A surface rich in lysine poses an awkward chemical problem. Each lysine ends in a positive charge that is comfortable in water, yet its flexible hydrocarbon stem offers something to pack against, so a binder has to balance charge pairing with nonpolar contact. The site on this target, a HIT domain-containing protein from the Parcubacteria group, combines lysine-rich loops, a short strand and a helix that mixes charged and hydrophobic side chains.

The target sequence is: MLSAMKQLVNIAHARNNKKLYKKIQEDKVCPFCVDFSKKRTSFQYHTKPAIVHGTHWVVTENLDPYKGTTHHFMFVHRKHIESFSQLKPKALTELVSIIKKLEKKFSLPAGVFLLRFGDTNYTGGSVTHLHAHFVLGVKKTKKNNDPLLLFAGYKKAGK

The starting design is a 65-residue minibinder: QEDFDVFFEEDPTLQKFFKVFKSSKEAEQAYEQFADEMEKTDDFDDISYKDLLKAFAKANPQFFQ

Computed backbone of the complex, before any changes:
């Protein structure tokens, strides 16, 4: 009931910038509403301009990508929703269209699409406002066998 | 569909709007008020960002000489 309004960020799951997330938590705001709503013209928390300003999604290239990625795009849903079932069909159509265009523009041979939703104590997510990641690691070759490792949930304590 | 996922670096219309907002806090505040009123409509979620900005410019030509 109150989780959507009071648990806007989970600071324990922030990879970096814990000071920023603590400030956001103290401000009691959703950082993605502040930065990626159609009502806004500038970013307060995000430090790089978006590469796509869609109807339903804003896409950024992540400046602090997951370790092991060669590409990391973040797709932020413009309206604050927290459940996958709240997505409109038009938002999914736009998502596919954007992914097709990213593949072409950046010559992407593959990708892993990850969308966490719901209670961050299951997913390990840092922000409850619905967003997704498109990530790509290094190509497996005879000399390179370094898989991209991602947690679909929270990490073990102490790791 | 042609415009709801156009890359920013390839869109001079969006670049022009963002340049206006960066150079004029009055324009930025006016847009946020305009967008707050538009949010009350049933179709706000489905209006493209570019079309919303164009509607703002039509209602506020003083910022776009």
């Amino acid at each position: 009931m109150l989780s959507a309004m009071k648990q806007l960020v989970n600071i324990a799951h922030a990879r970096n910038n814990k000071k920023l997330y603590k400030k956001i938590q103290e401000d009691k705001v959703c950082p993605f509403c502040v930065d990626f709503s159609k009502k806004r013209t500038s970013f307060q928390y995000h430090t790089k301009p978006a590469i796509v300003h869609g109807t339903h999604w804003v896409v950024t290239e992540n400046l602090d990508p997951y370790k092991g990625t060669t590409h990391h795009f973040m797709f932020v849903h413009r309206k604050h929703i927290e459940s996958f079932s709240q997505l409109k069909p038009k938002a999914l159509t736009e998502l596919v269209s954007i992914i097709k265009k990213l593949e072409k523009k950046f010559s992407l041979p593959a990708g892993v699409f990850l969308l966490r939703f719901g209670d961050t104590n299951y997913t390990g997510g840092s922000v409850t406002h619905l967003h997704a990641h498109f990530v790509l690691g290094v190509k497996k070759t005879k000399k390179n066998n370094d898989p991209l490792l991602l947690f679909a949930g929270y990490k073990k304590a102490g790791k | 569909q042609e415009d709801f996922d156009v890359f920013f670096e390839e869109d001079p219309t969006l670049q022009k709007f963002f340049k206006v907002f960066k150079s004029s806090k009055e324009a930025e505040q006016a847009y946020e008020q305009f967008a707050d009123e538009m949010e009350k409509t049933d179709d706000f979620d489905d209006i493209s960002y570019k079309d919303l900005l164009k509607a703002f410019a039509k209602a506020n030509p003083q910022f776009f000489q």

All structures and outcomes here are computed, so each change in binding is a prediction rather than a measurement.

At the start, the binder's N-terminal loop lies along the target's strand, Ile51 to His53, and reaches the helix bearing Lys101 and Lys105. The binder's second helix and the loop after it meet the target loop running from Lys38 to Ser42. Each mutant is made from the running best, initially this design, and compared with it.

The first mutant changes Phe8 to Ile, Ala35 to Glu and Ile47 to Gln, and is predicted to be strongly deleterious. Beforehand, binder Phe8 pairs its backbone with target Ile51 and rests on His53, Ala35 lies against target Lys39, and the Ile47 backbone hydrogen-bonds to target Lys38. The mutant cannot be placed reliably on the target, so there are no new contacts to show which substitution does the harm.

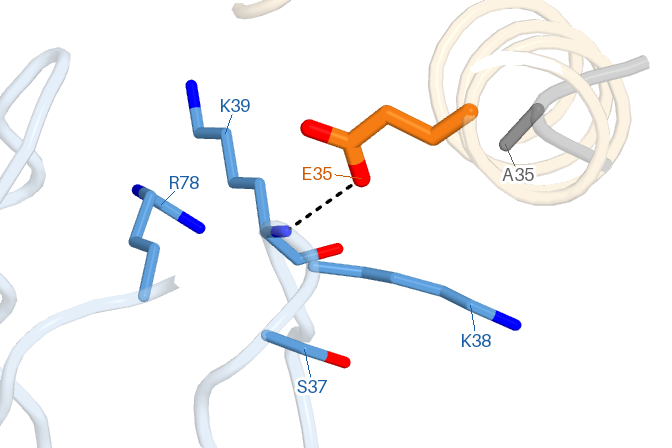
Binder Ala35 to Glu, with the old side chain in gray, the new one in orange, and target Ser37, Lys38, Lys39 and Arg78 in blue. Dashes in these pictures mark polar contacts in a single prediction; a bond that most other predictions lack is treated as absent in the text.

Changing Phe7 to Met, in the N-terminal loop, is predicted to be beneficial. The phenylalanine sits against target Val52, Lys101, Leu102 and Lys105, whereas methionine makes a backbone-to-backbone hydrogen bond with target His53. Its neighbors rearrange too. Binder Val6 gains contact with target Glu94 and Ile98, Phe8 leaves target Ile51 and His53 for Val52, and Glu9 loses its salt bridge to target Lys105. The loop appears to shift its alignment along the strand, so the gain may belong to the whole segment. Met7 is carried forward.

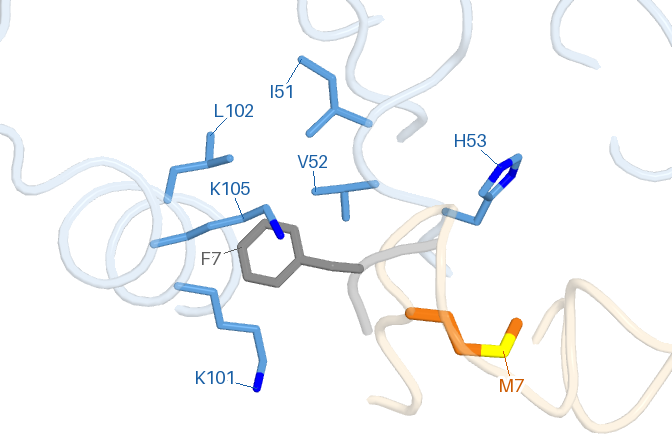
Binder Phe7 to Met, with target Ile51, Val52, His53, Lys101, Leu102 and Lys105.

Met7 to Phe, together with Phe18 to Tyr and Glu28 to Asp, is predicted to be strongly deleterious. Binder Phe7 and Phe8 recover their earlier partners, and Val6 loses target Glu94 and Ile98. In the binder's first helix, Tyr18 only grazes target Pro49, where Phe18 lay on target His53. In the second, Asp28 keeps a hydrogen bond to target Thr41 but loses the packing. Reversal of the loop shift plausibly contributes, though its cost cannot be separated from the other changes.

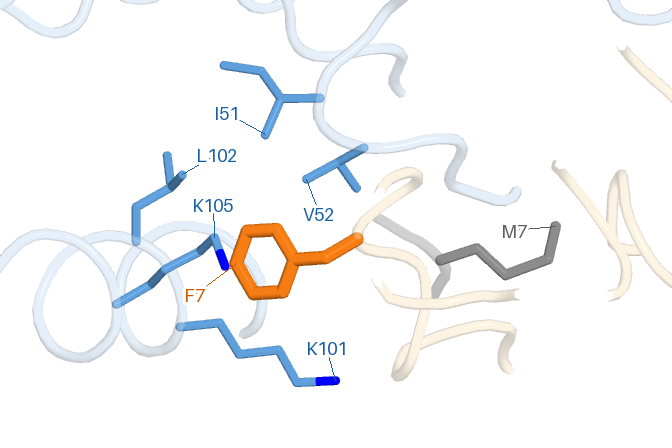
Binder Met7 to Phe, with the old binder laid onto the new pose beside target Ile51, Val52, Lys101, Leu102 and Lys105.

The next mutant combines Glu10 to Gly, Ile47 to Val and Leu52 to Ser, and the predicted effect is strongly deleterious. Glycine removes the N-terminal loop's salt bridge to target Lys105, while serine removes the third helix's leucine contact with target Lys38. Binder Val47 preserves the backbone hydrogen bond to that lysine. The lost charge pair and nonpolar cover are the likelier causes, and gains elsewhere, including a salt bridge from binder Asp46 to target Lys90, do not compensate.

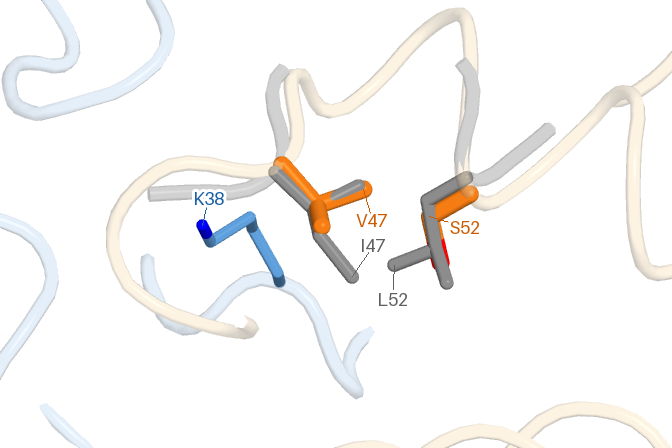
Binder Ile47 to Val and Leu52 to Ser, around target Lys38.

Glu2 to Trp, Glu10 to Asp and Glu28 to His are together predicted to be strongly deleterious. Binder Glu2 only brushes target Thr93, and tryptophan finds no lasting partner. Asp10 still pairs with target Lys105, and His28 retains both the hydrogen bond and the packing with target Thr41. Binder Asp45 stops packing against target Lys79, but such modest differences do not explain so large a decline.

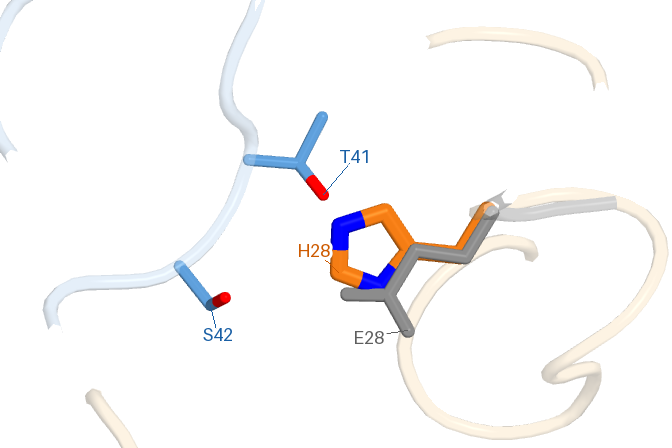
Binder Glu28 to His, beside target Thr41 and Ser42.

A mutant carrying Glu10 to Asp, Glu28 to Lys and Asp45 to Glu is predicted to be deleterious. This time the shorter Asp10 loses target Lys105. Binder Lys28 still touches target Thr41 but no longer hydrogen-bonds to it, and it brings positive charge toward an already basic loop. The longer Glu45 keeps the salt bridge to target Lys79 and adds another to Lys88, a reminder that a new charge pair does not guarantee a net gain.

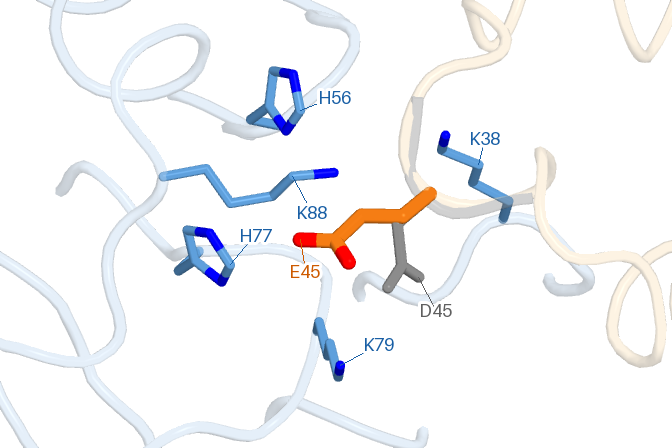
Binder Asp45 to Glu, among target Lys38, His56, His77, Lys79 and Lys88.

The combination of Phe4 to Asp, Val6 to Ile and Glu32 to Met is predicted to be beneficial. Ile6 keeps valine's contacts with target Glu94, Ile98 and Lys101 and extends to Ser97, which also gains a hydrogen bond from binder Asp3. Asp4 gives up phenylalanine's contacts with target Lys90, Thr93 and Glu94, while position 32, in the binder's second helix, stays at the fringe of the interface. Isoleucine's extra carbon may fit the target helix more fully, but no mutant tests it alone. All three substitutions enter the running best.

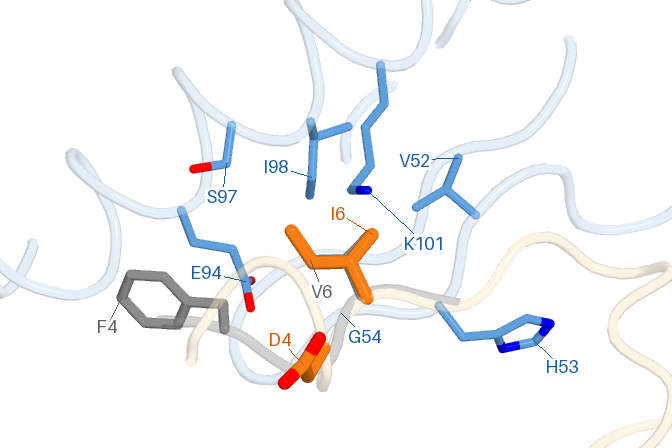
Binder Val6 to Ile and Phe4 to Asp, with target Val52 to Gly54, Glu94, Ser97, Ile98 and Lys101.

For Glu2 to Arg, Ile6 to Thr and Ala35 to His, the predicted effect is deleterious. Binder position 2 has no stable contact before or after. Thr6 forms hydrogen bonds with target Lys101 but no longer packs against it or Ser97. His35 lies on target Lys38 instead of Lys39, and binder Glu39 loses its packing and salt bridge with target Lys39. Reduced nonpolar surface at position 6 and crowding at position 35 are both reasonable suspects.

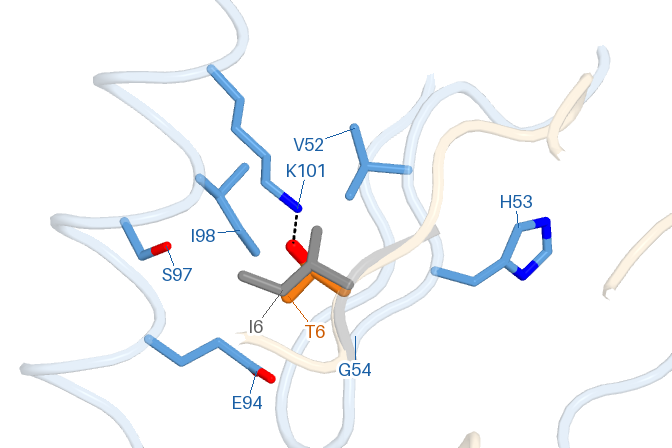
Binder Ile6 to Thr, with target Val52 to Gly54, Glu94, Ser97, Ile98 and Lys101.

Changing Leu14 to Ile, Phe21 to Asp and Asp36 to Tyr is predicted to be deleterious. In the first helix, Ile14 maintains contact with target His53, but Asp21 abandons target Thr41, which binder Glu28 also leaves in favor of target Ser42. In the second helix, Tyr36 replaces a salt bridge to target Lys39 with a glancing contact. The likely cost is a looser hold on this target loop.

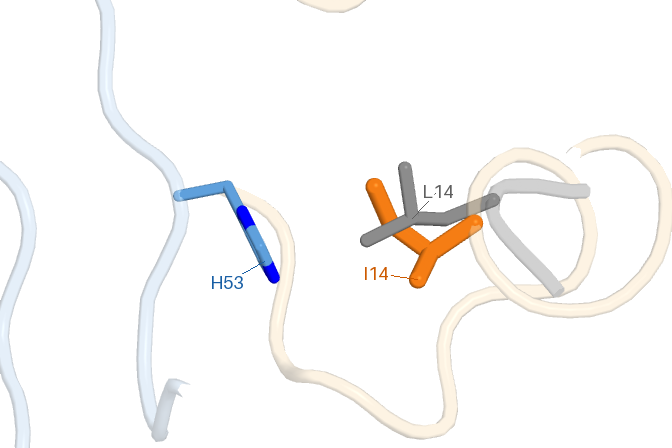
Binder Leu14 to Ile, next to target His53.

On its own, Ala35 to Arg is predicted to be strongly deleterious. Alanine tucks its methyl group against target Lys39. Arginine instead lies along target Lys38 and hydrogen-bonds to its backbone, while binder Tyr31 loses its own bond to that backbone. The new positive charge also sits near target Arg40. Repulsion probably contributes, but glutamate and histidine here also occur in unfavorable mutants, which suggests that size matters as well.

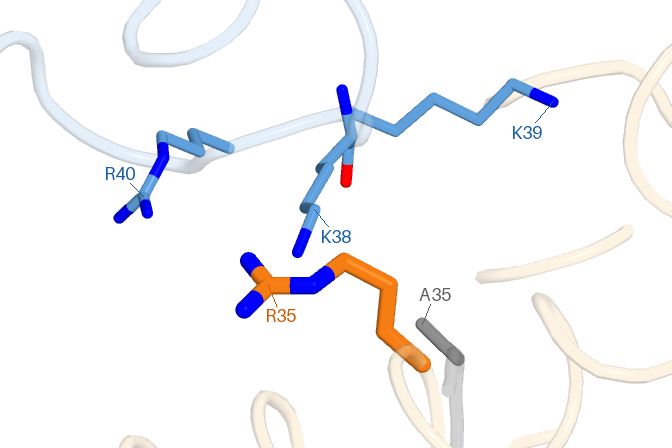
Binder Ala35 to Arg, with target Lys38, Lys39 and Arg40.

The single substitution Met7 to His is predicted to be neutral. Histidine makes the same backbone-to-backbone hydrogen bond with target His53, an interaction that needs no particular side-chain atoms. Identity is not irrelevant, since phenylalanine here goes with a different loop alignment, but methionine and histidine seem to support the present one equally. The running best keeps Met7.

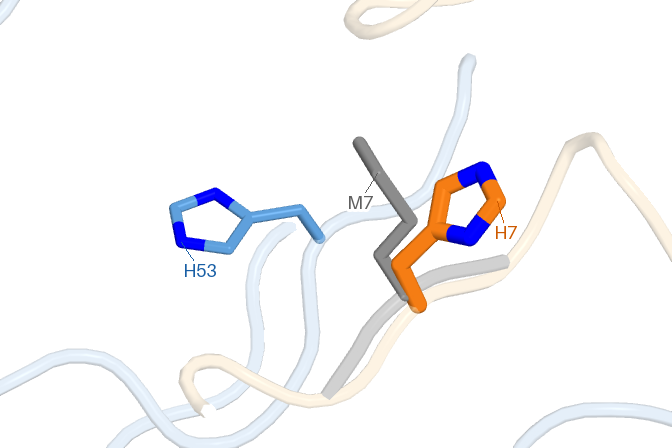
Binder Met7 to His, beside target His53.

One residue along, Phe8 to Gln is predicted to be deleterious. The ring lies against target Val52, Lys101 and Lys105, much of the patch that binder Phe7 covered at the start. Glutamine only skims this area, and binder Ile6 loses contact with target Ser97. A valine flanked by lysine stems offers a nonpolar surface, which presumably suits a broad aromatic ring better than a polar amide.

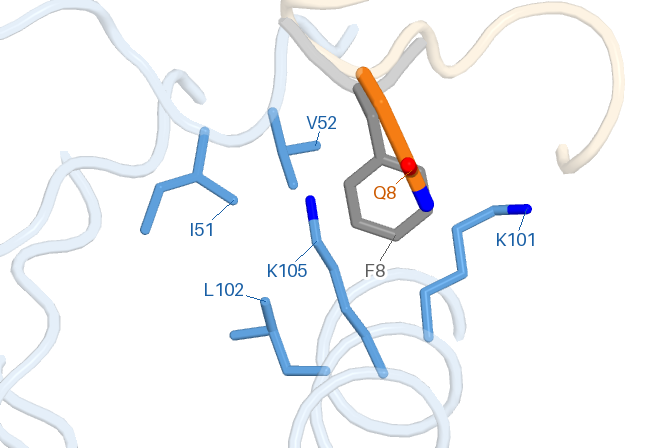
Binder Phe8 to Gln, with target Ile51, Val52, Lys101, Leu102 and Lys105.

Phe18 to Tyr, now made alone, is predicted to be neutral. In the running best, this phenylalanine makes only marginal contact with target Thr41 and His53. Tyrosine adds a hydrogen bond to His53, while binder Asp3 loses its bond to target Ser97. These changes may offset each other, or the new bond may merely replace one with water. Phe18 stays.

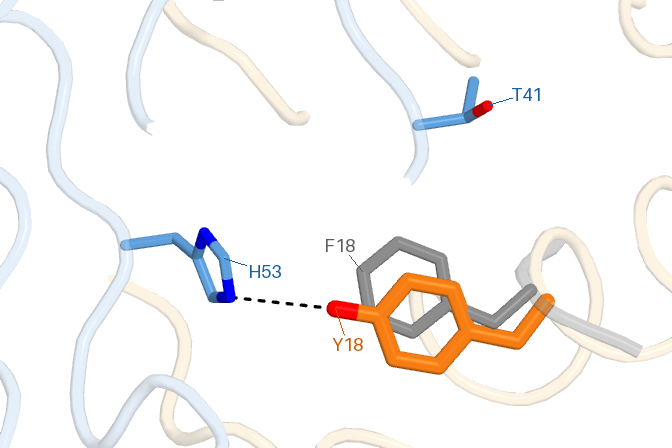
Binder Phe18 to Tyr, near target Thr41 and His53.

A mutant with Asp5 to Thr, Glu39 to Phe and Ile47 to Gln is predicted to be deleterious. Binder position 5 remains at the edge of target His53 and Thr55. Phe39 cannot form glutamate's salt bridge with target Lys39 and settles on Ser37 and Lys38. The hydrogen bonds from binder Tyr31 and the backbone of position 47 switch from target Lys38 to Lys39. The lost charge pair and this rearrangement could each contribute.

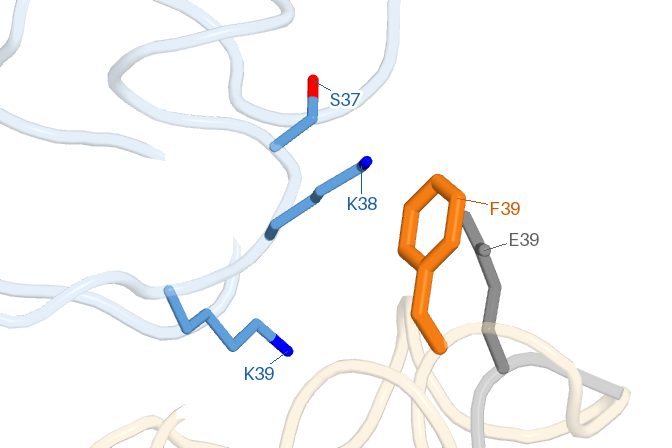
Binder Glu39 to Phe, with target Ser37, Lys38 and Lys39.

Changing only Ile47 to Tyr, in the loop before the third helix, is predicted to be neutral. The hydrogen bond to target Lys38 survives, although binder Leu52 loses its contact with that lysine. Position 47 engages the target through its backbone, which probably explains why such a different side chain is tolerated. The running best retains Ile47.

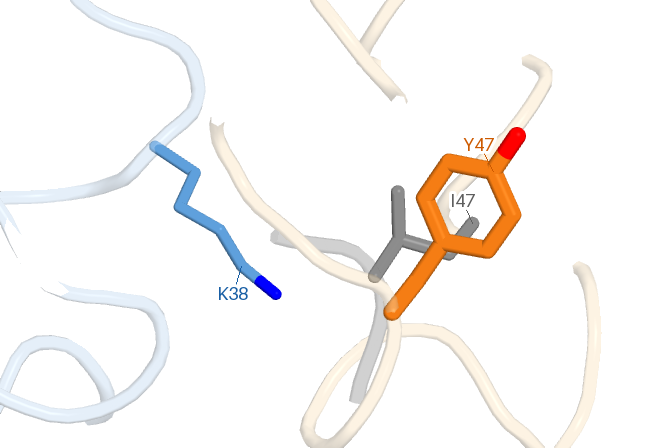
Binder Ile47 to Tyr, next to target Lys38.

Together, Asp5 to Thr, Phe18 to Gln and Ala35 to Tyr are predicted to be deleterious. Binder Thr5 stays peripheral, and Gln18 loses phenylalanine's faint contacts. Tyr35 spreads across target Lys38 and Lys39, but binder Glu39 loses its packing and salt bridge with target Lys39, just as in the His35 mutant. That repetition suggests that a ring at position 35 displaces a useful neighbor, although neither mutant isolates the effect.

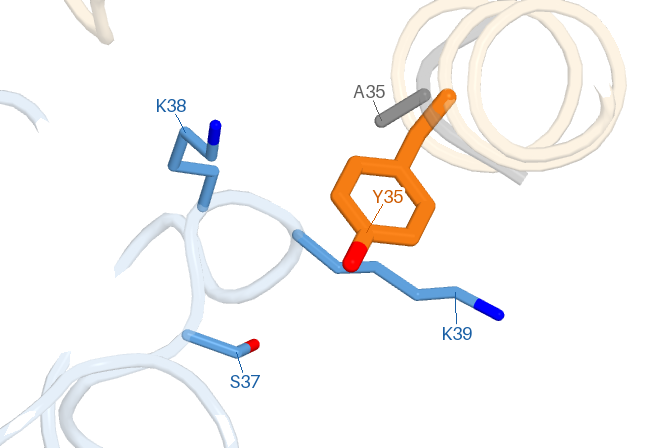
Binder Ala35 to Tyr, with target Ser37, Lys38 and Lys39.

The best design overall carries Phe4 to Asp, Val6 to Ile, Phe7 to Met and Glu32 to Met, a set predicted to be strongly beneficial relative to the start.

Its sequence is: QEDDDIMFEEDPTLQKFFKVFKSSKEAEQAYMQFADEMEKTDDFDDISYKDLLKAFAKANPQFFQ

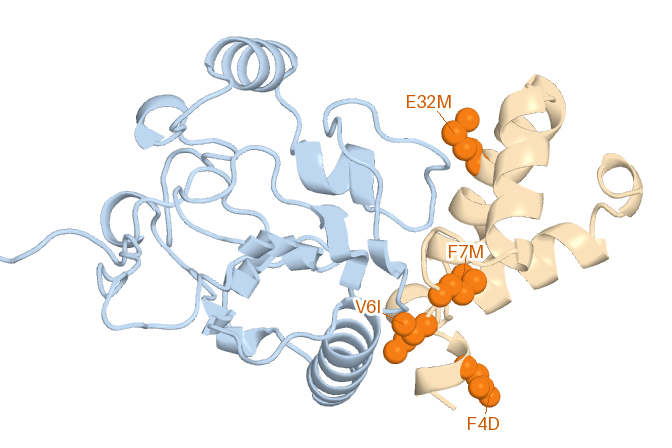
The whole final complex, with the target in pale blue, the binder in pale orange and the side chains that differ from the start as orange spheres.

Along the target's strand and helix, the predictions favor a binder loop whose backbone pairs with target His53 through position 7 and with target Ile51 through Glu9. Methionine or histidine serves at position 7, where phenylalanine fares worse. An aromatic ring is favored over a polar amide at position 8, against target Val52, Lys101 and Lys105. Aliphatic Ile6 on the target helix and acidic Glu10 beside target Lys105 complete this segment, though their support comes only from combined substitutions.

At the target's basic loops, the predictions favor a small residue at binder position 35, with acids nearby: Asp36 and Glu39 for target Lys39, Asp45 for target Lys79 and Asp46 for target Lys88. The best model also keeps binder Phe21 and Glu28 on target Thr41, and surrounds target Lys38 with Tyr31, Phe44, Tyr49, Leu52 and backbone hydrogen bonds. Binder positions 18 and 47 accept tyrosine without predicted gain. The clearest things to avoid are arginine at position 35 and glutamine at position 8. With less certainty, the predictions also disfavor other bulky residues at position 35 and substitutions that give up the salt bridges to target Lys39 or the packing around target Lys38 and Thr41.